# Fitting a minibinder to a serine-rich surface on a Gordonia protein

How do you grip a surface lined with serines? They offer little to bury, and water already satisfies their hydroxyl groups. That is the problem at this site on the DUF4254 domain-containing protein from Gordonia, where serines lie among alanines, a methionine and scattered charges. All the structures and binding outcomes here come from computation, and none has been measured.

Here is the target: MSSSAPPGPRDLNGRVVEQGRLARLRSRLRPRAGAGPLTLDERVEVVARSDDDAIASSVALDASSWRAADEVILRHVVEVPPDRRAAAAAVAALDGYESVDDERWGPRPAPRDDRLVVLVLARVQLLDAMHLSQERSRMASLGSRHGGFAREWAVLQRPPL

And here is our 63-residue starting binder: SKEEIRELFDILAEIFGEKKFFELFERFFFSLLRRIRESGSEDYEDKEDALYELKFFYFEFMR

Predicted complex (target, then binder):
Amino acid sequence: MSSSAPPGPRDLNGRVVEQGRLARLRSRLRPRAGAGPLTLDERVEVVARSDDDAIASSVALDASSWRAADEVILRHVVEVPPDRRAAAAAVAALDGYESVDDERWGPRPAPRDDRLVVLVLARVQLLDAMHLSQERSRMASLGSRHGGFAREWAVLQRPPL
Amino acid sequence: SKEEIRELFDILAEIFGEKKFFELFERFFFSLLRRIRESGSEDYEDKEDALYELKFFYFEFMR
């Protein structure tokens, strides 16, 4: 559980970055709405996505409008048995993922396996192909260890100016 | 051994280039993971754990 203060920017692993003294001063002197660290409740659009494990992370990102210099919301859809959802979400939270239960990004997908339920996990971070690949692996492991599977991922960013 | 795996990664990265090797390795990883899950093998979790350890080692190699 984070503090009530807004978090700073996040790195390639989703961890809040400590800013230097000069950077913090500049941030305080020139705050801009919509230009600060990305949050999960902001207006965003899907810039890359896949539910096909045969598509390499680098291929998907290269074919997309993803902007590497800007933070993303990395979103995963995982399906797990209903009685394992809370445990899976708790494990994902150890890596900074929030379970998103509302329809901020559209209607919740119906599960592909009717014995499972959908768990939507999201985290703000910088991204590159290597770290996308690592998070895809993390979610595949999460699904498997909780009796389910990782279904799809998406990269969301603020619309371009 | 880890030394032998690193040598293999070095050779493959030289042959294909680091970008292409990464793409091939990731696709291979997910393809094999799917096959293990679909096999119904009773040692499925041990096979998955070994595969995840290989990918973790690969990630460290590419740092």
């Amino acid at each position: 559980m984070s503090s009530s203060a807004p978090p700073g920017p996040r790195d390639l692993n989703g961890r809040v970055v400590e800013q230097g003294r000069l950077a913090r001063l500049r941030s305080r002197l020139r705050p801009r709405a919509g230009a600060g660290p990305l949050t999960l409740d902001e207006r965003v659009e899907v810039v890359a996505r896949s539910d096909d494990d045969a598509i390499a992370s680098s291929v998907a990102l290269d074919a997309s409008s993803w902007r590497a210099a800007d933070e993303v919301i990395l979103r995963h859809v995982v399906e797990v048995p209903p009685d394992r959802r809370a445990a899976a979400a708790a494990v994902a939270a150890l890596d900074g993922y929030e379970s998103v239960d509302d329809e901020r990004w559209g209607p919740r997908p119906a599960p592909r396996d009717d014995r499972l339920v959908v768990l939507v996990l999201a985290r703000v971070q910088l991204l590159d192909a290597m770290h996308l690949s690592q998070e895809r692996s993390r979610m595949a492991s999460l699904g498997s260890r909780h009796g389910g599977f990782a279904r799809e991922w998406a990269v969301l960013q603020r619309p371009p100016l | 051994s880890k030394e032998e795996i690193r040598e293999l990664f070095d050779i493959l990265a030289e042959i294909f280039g680091e970008k292409k090797f990464f793409e091939l390795f990731e696709r291979f990883f997910f393809s094999l993971l799917r096959r293990i899950r679909e096999s119904g093998s009773e040692d499925y979790e041990d096979k998955e754990d070994a595969l995840y350890e290989l990918k973790f080692f690969y990630f460290e190699f590419m740092r």

The binder presents its second and third helices to the target. Each round alters the best design so far, which we call the parent.

## Round 1: R37Y

We begin on binder helix 2, where R37, which only grazes target A140 and S144, becomes tyrosine. Computed binding goes up, and this is our new parent. The ring rests against both residues, plausibly covering them better. Binder E45 also gains a salt bridge to target R145, though some other contacts disappear.

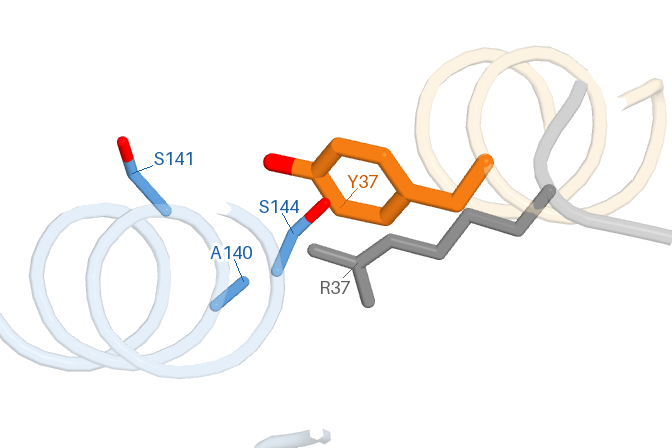
R37Y near target A140, S141 and S144, with the old side chain gray, the new one orange and target residues blue. In every panel, a dashed line is a polar contact in that particular model; the discussion ignores those that don't recur across predictions.

## Round 2: E23P

On the same helix, E23 lies against target A56 and V59. With proline there, predicted affinity is far lower, and the parent stays. No reliable bound arrangement emerges. Proline lacks a backbone amide hydrogen, so it probably disrupts the helix.

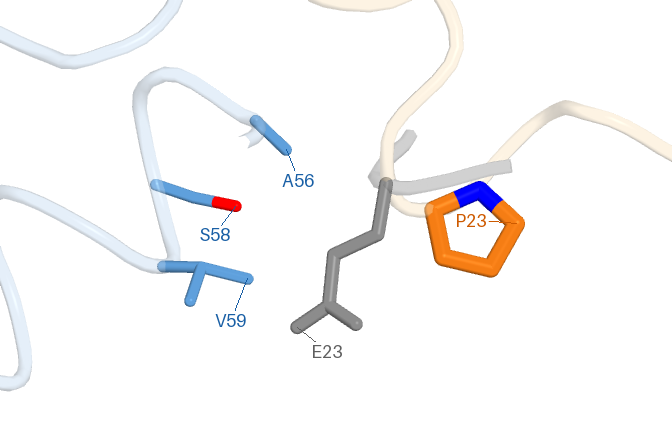
E23P laid onto the parent's pose, beside target A56, S58 and V59.

## Round 3: Y58N

Binder Y58, on helix 3, becomes asparagine. It met target M130 at the start but has no consistent contact in this parent. The change is computed to be unfavorable and is dropped. N58 finds no steady partner either, the binder shifts, and its F22 loses target S58 and A129. Perhaps the tyrosine helps position its neighbors.

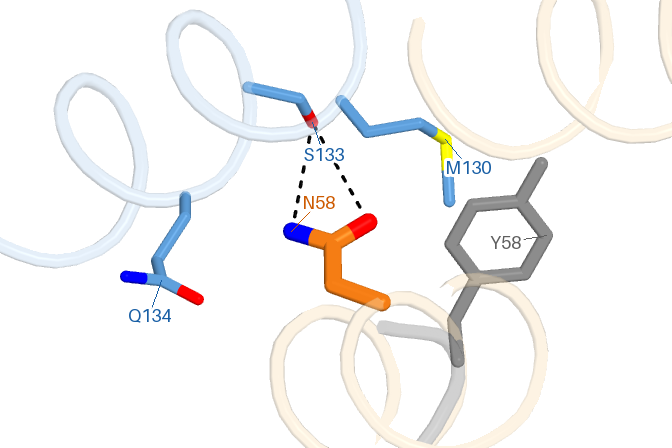
Y58N near target M130, S133 and Q134, with the parent laid onto the new pose.

## Round 4: F22V

Now valine replaces F22 itself, which sits on helix 2 against target S58, A129 and M130. Computed binding goes down sharply, so we keep the parent. The variant cannot be placed with confidence. Valine is short and branches at its beta carbon, which may cost both reach and helix stability.

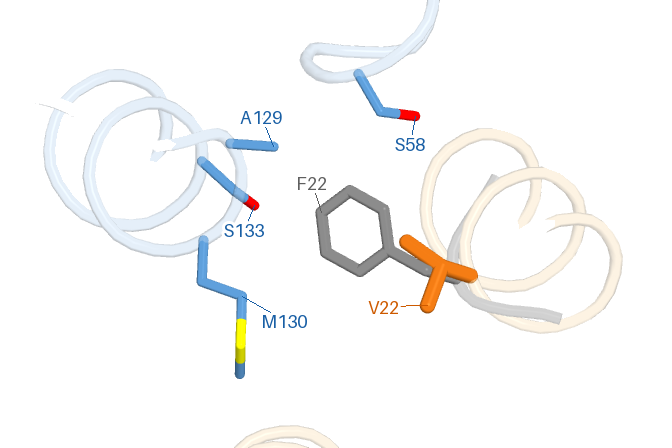
F22V laid onto the parent's pose, with target S58, A129, M130 and S133.

## Round 5: F61E

Binder F61, on helix 3, has no lasting contact with the target and becomes glutamate. The predicted effect is negative, and the parent stands. E61 also stays clear of the target, and the small rearrangements along helix 2 do not explain the result.

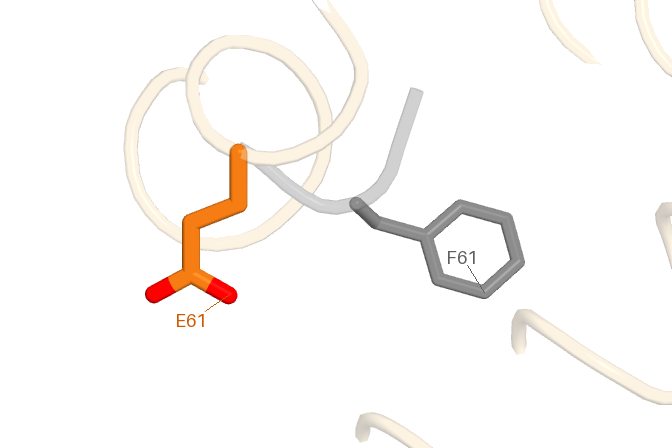
F61E with the parent laid onto the new pose and no target residue close enough to draw.

## Round 6: D10E/Y37R/F61E

Here F61E comes with D10E on helix 1 and a return to arginine at 37. Of the old residues, only Y37 steadily touches the target, at A140 and S144. Predicted affinity is higher, and all three changes carry forward.

R37 just brushes target S144, and neither glutamate holds a contact. Elsewhere, binder E48 and Y52 gain hydrogen bonds to target S144 and the S141 backbone, respectively. Notice that earlier rounds argued against two of these changes. Context seems to matter, but we cannot credit any one change.

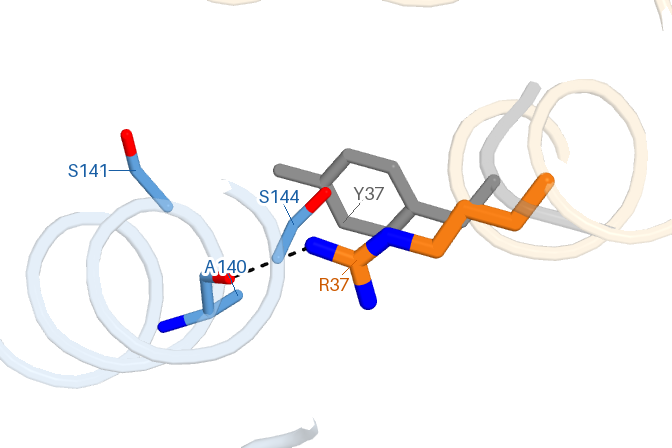
Y37R beside target A140, S141 and S144.

## Round 7: R37F

That restored arginine, at the edge of target S144, now becomes phenylalanine. The predicted effect is strongly negative, and R37 stays. We get no trustworthy complex to inspect. Tyrosine and arginine both have polar ends, so this position may need one, although tyrosine was tried in a different background.

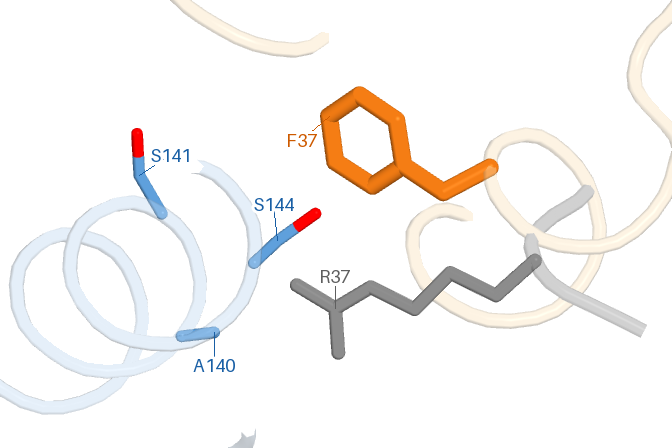
R37F laid onto the parent's pose, near target A140, S141 and S144.

## Round 8: F22Y/E23M/K55R

Three interface residues change together. Binder F22 contacts target A129, M130 and S133, binder E23 hydrogen-bonds to target S58, and K55 on helix 3 bonds to target S133 and S137. With tyrosine, methionine and arginine in their places, computed binding goes far down, and the set is discarded. The binding mode is unresolved. Larger groups at 22 and 55 might crowd the interface, but we cannot separate the effects.

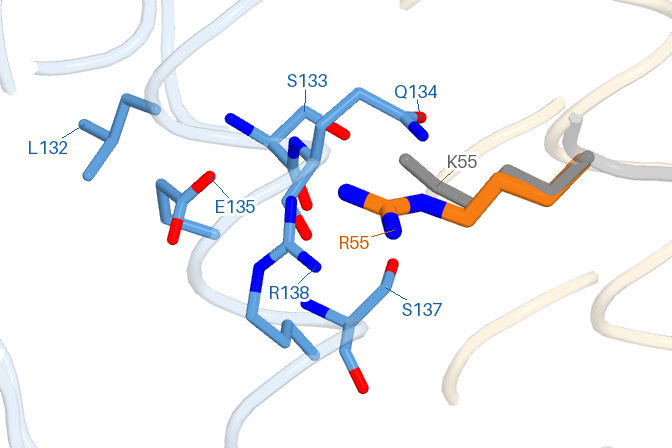
K55R laid onto the parent's pose, with target residues including S133, Q134 and S137.

## Round 9: E26Q/Y44Q/F59L

E26, on helix 2, hydrogen-bonds to target S57 and S133 and forms a salt bridge with target R136. On helix 3, Y44 skims target S144, while F59 covers target M130, H131 and Q134. The first two become glutamine and the third leucine. Predicted affinity is much lower, leaving the parent in place. No dependable pose results. Losing the charge at 26 is a plausible cause, as is losing the ring at 59.

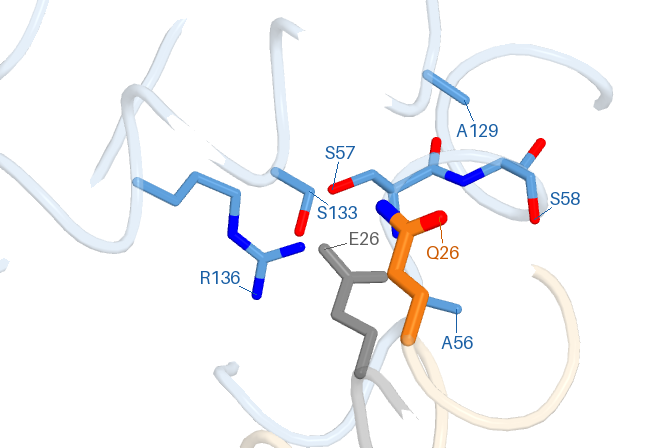
E26Q laid onto the parent's pose, with target residues including S57, S133 and R136.

## Round 10: F22L

We return to binder F22, against target A129, M130 and S133, and put in leucine. The change is computed to be highly favorable and enters the parent.

L22 keeps target A129 and M130. Binder E23 regains target V59, and binder R37 and Y52 gain hydrogen bonds to target S144. Leucine is slimmer than phenylalanine, yet longer and better suited to a helix than valine, so it may let the whole binder settle more comfortably.

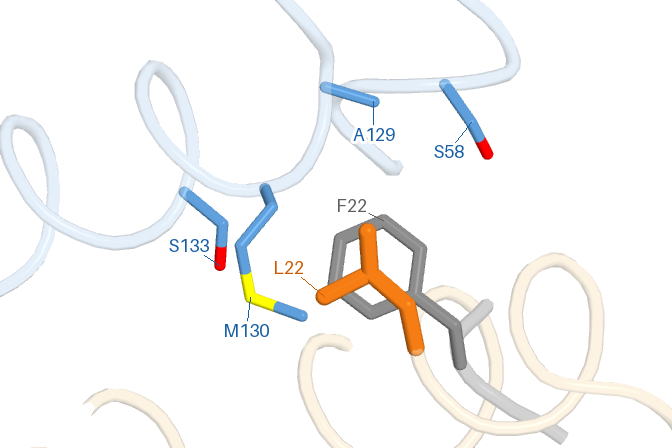
F22L among target S58, A129, M130 and S133.

## Round 11: L33E/K55H/R63E

L33 on helix 2 lightly touches target A140, and the binder's terminal R63 grazes target N13 and M130. Both become glutamate, while binder K55, bonded to target S133 and S137, becomes histidine. Computed binding goes down steeply, and none is kept.

H55 hydrogen-bonds to target S133 and Q134, but the bonds to target S137 and the S133 backbone are gone. The glutamates make only glancing contact, and binder R37 and Y52 lose their bonds to target S144. This thinner network may contribute, whichever change causes it.

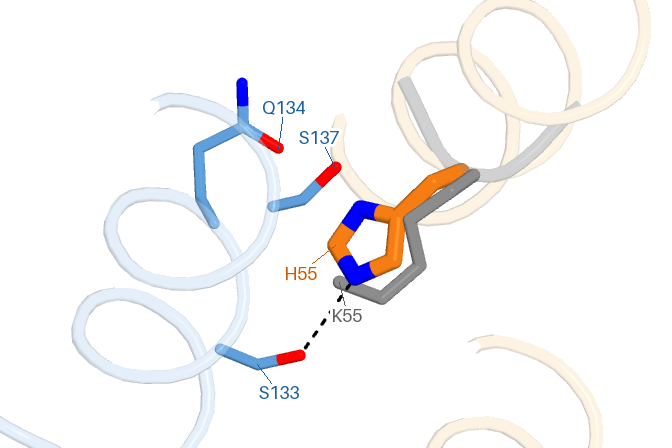
K55H beside target S133, Q134 and S137.

## Round 12: Y52F

Y52, on helix 3, lies over target A140 and S141, hydrogen-bonding to their backbone and to target S144. Phenylalanine removes its hydroxyl. The predicted effect is positive, and F52 joins the parent. The ring now lies against all three residues without those bonds. Perhaps they never repaid the cost of taking the hydroxyl out of water.

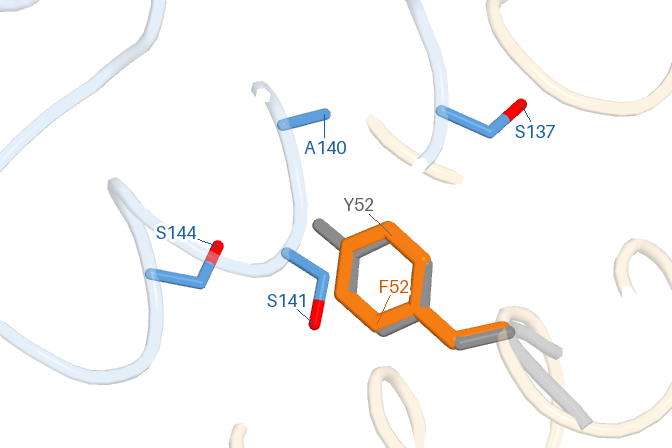
Y52F with target S137, A140, S141 and S144.

## Round 13: L22I/E48T/F59H

Binder L22 meets target A129 and M130, E48 on helix 3 bonds to target S144, and binder F59 spans target M130, H131 and Q134. They become isoleucine, threonine and histidine. Predicted affinity is lower, so the parent holds.

I22 trades target A129 for S133, T48 hardly reaches target S144, and H59 leaves target M130 and H131, lying against S133 and Q134. Each could contribute, and isoleucine shares valine's beta branching.

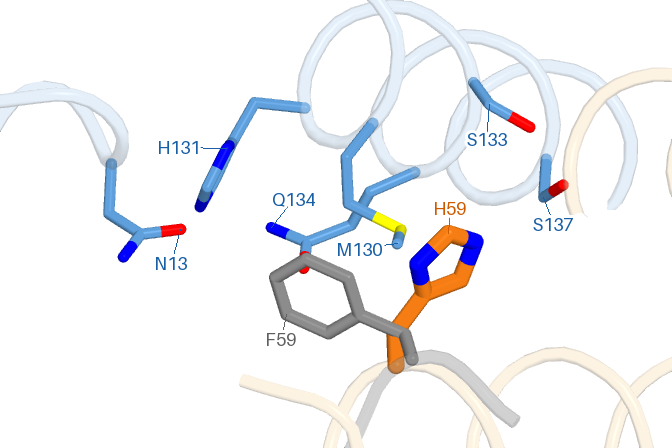
F59H with target residues including M130, H131, S133 and Q134.

## Round 14: E26S

This time binder E26, linked to target S57, S133 and R136, changes alone, to serine. That is computed to be very unfavorable, and glutamate stays. The variant has no well-defined position on the target. Serine can hydrogen-bond, but it is uncharged and probably too short to bridge these partners.

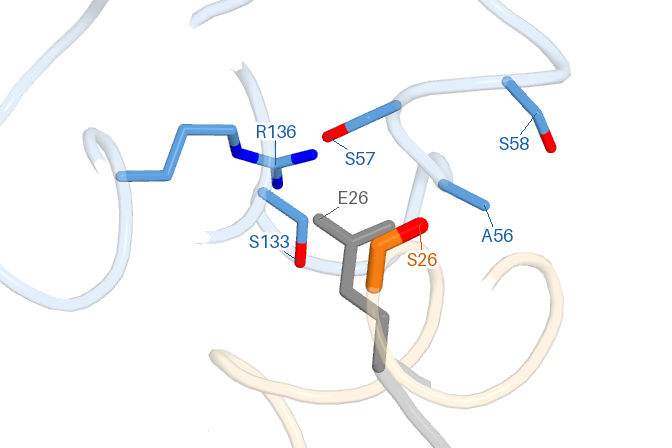
E26S laid onto the parent's pose, near target S57, S133 and R136.

## Round 15: L33K

Binder L33, with its marginal contact to target A140, becomes lysine. Computed binding goes down by a wide margin, and we keep leucine. No convincing complex is predicted, which so slight a contact hardly explains. Leucine may support the binder's own packing, an idea consistent with round 11, where this position also took a charge.

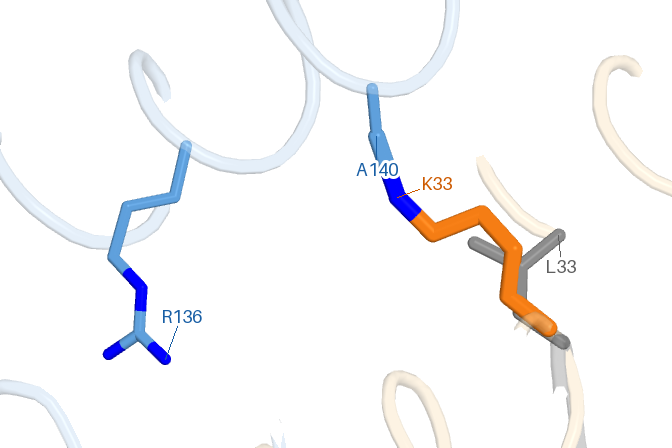
L33K near target R136 and A140.

## Round 16: E26N

Asparagine now replaces binder E26 amid target A56, S57, S133 and R136. Predicted affinity is far lower, and the parent is unchanged. Again the placement is uncertain. Every replacement tried here removes the negative charge, suggesting that it matters, though the single changes also shorten the side chain.

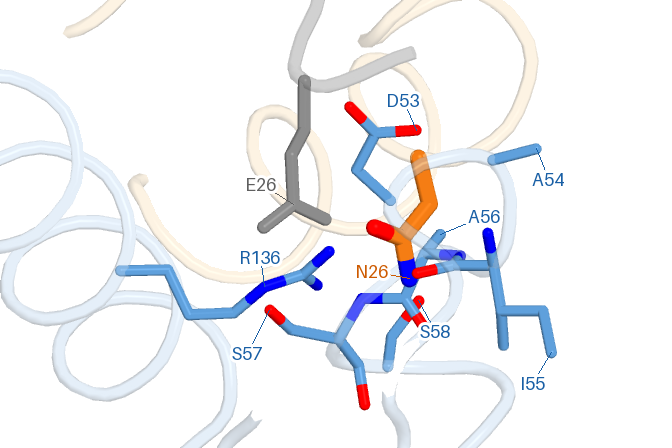
E26N laid onto the parent's pose, with target residues including A56, S57 and R136.

## The resulting design: D10E/F22L/Y52F/F61E

The best design comes from round 12, with a confidently modelled interface and far higher predicted affinity than the start.

Its sequence is: SKEEIRELFEILAEIFGEKKFLELFERFFFSLLRRIRESGSEDYEDKEDALFELKFFYFEEMR

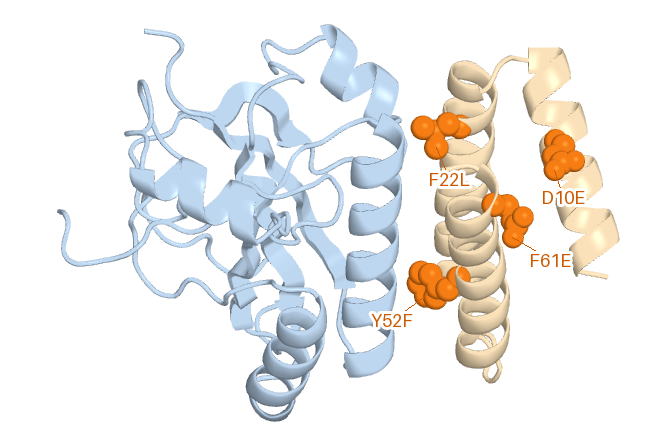
The final complex, with the target pale blue, the binder pale orange and side chains that differ from the start as orange spheres.

So what does this target want? On binder helix 2, the predictions favor glutamate at 26, joining target S57, S133 and R136, and leucine at 22, against target A129 and M130. They also favor leucine at 33 and a polar-tipped side chain at 37. On helix 3, they favor phenylalanine at 52, over target A140, S141 and S144. Binder E48, K55 and F59 look worth keeping, although they were only changed in combinations.

Binder K19 and D49 form salt bridges with target D62 and R145, and binder F29, F30 and F56 add packing, but none of these was varied. Binder E10 and E61 arrived as part of a set and have no demonstrated benefit of their own.

The predictions disfavor proline at 23, valine at 22, short neutral residues at 26, charge at 33, phenylalanine at 37 and asparagine in place of Y58. Overall, they favor nonpolar side chains fitted around well-placed charged ones, even on a surface this rich in serine.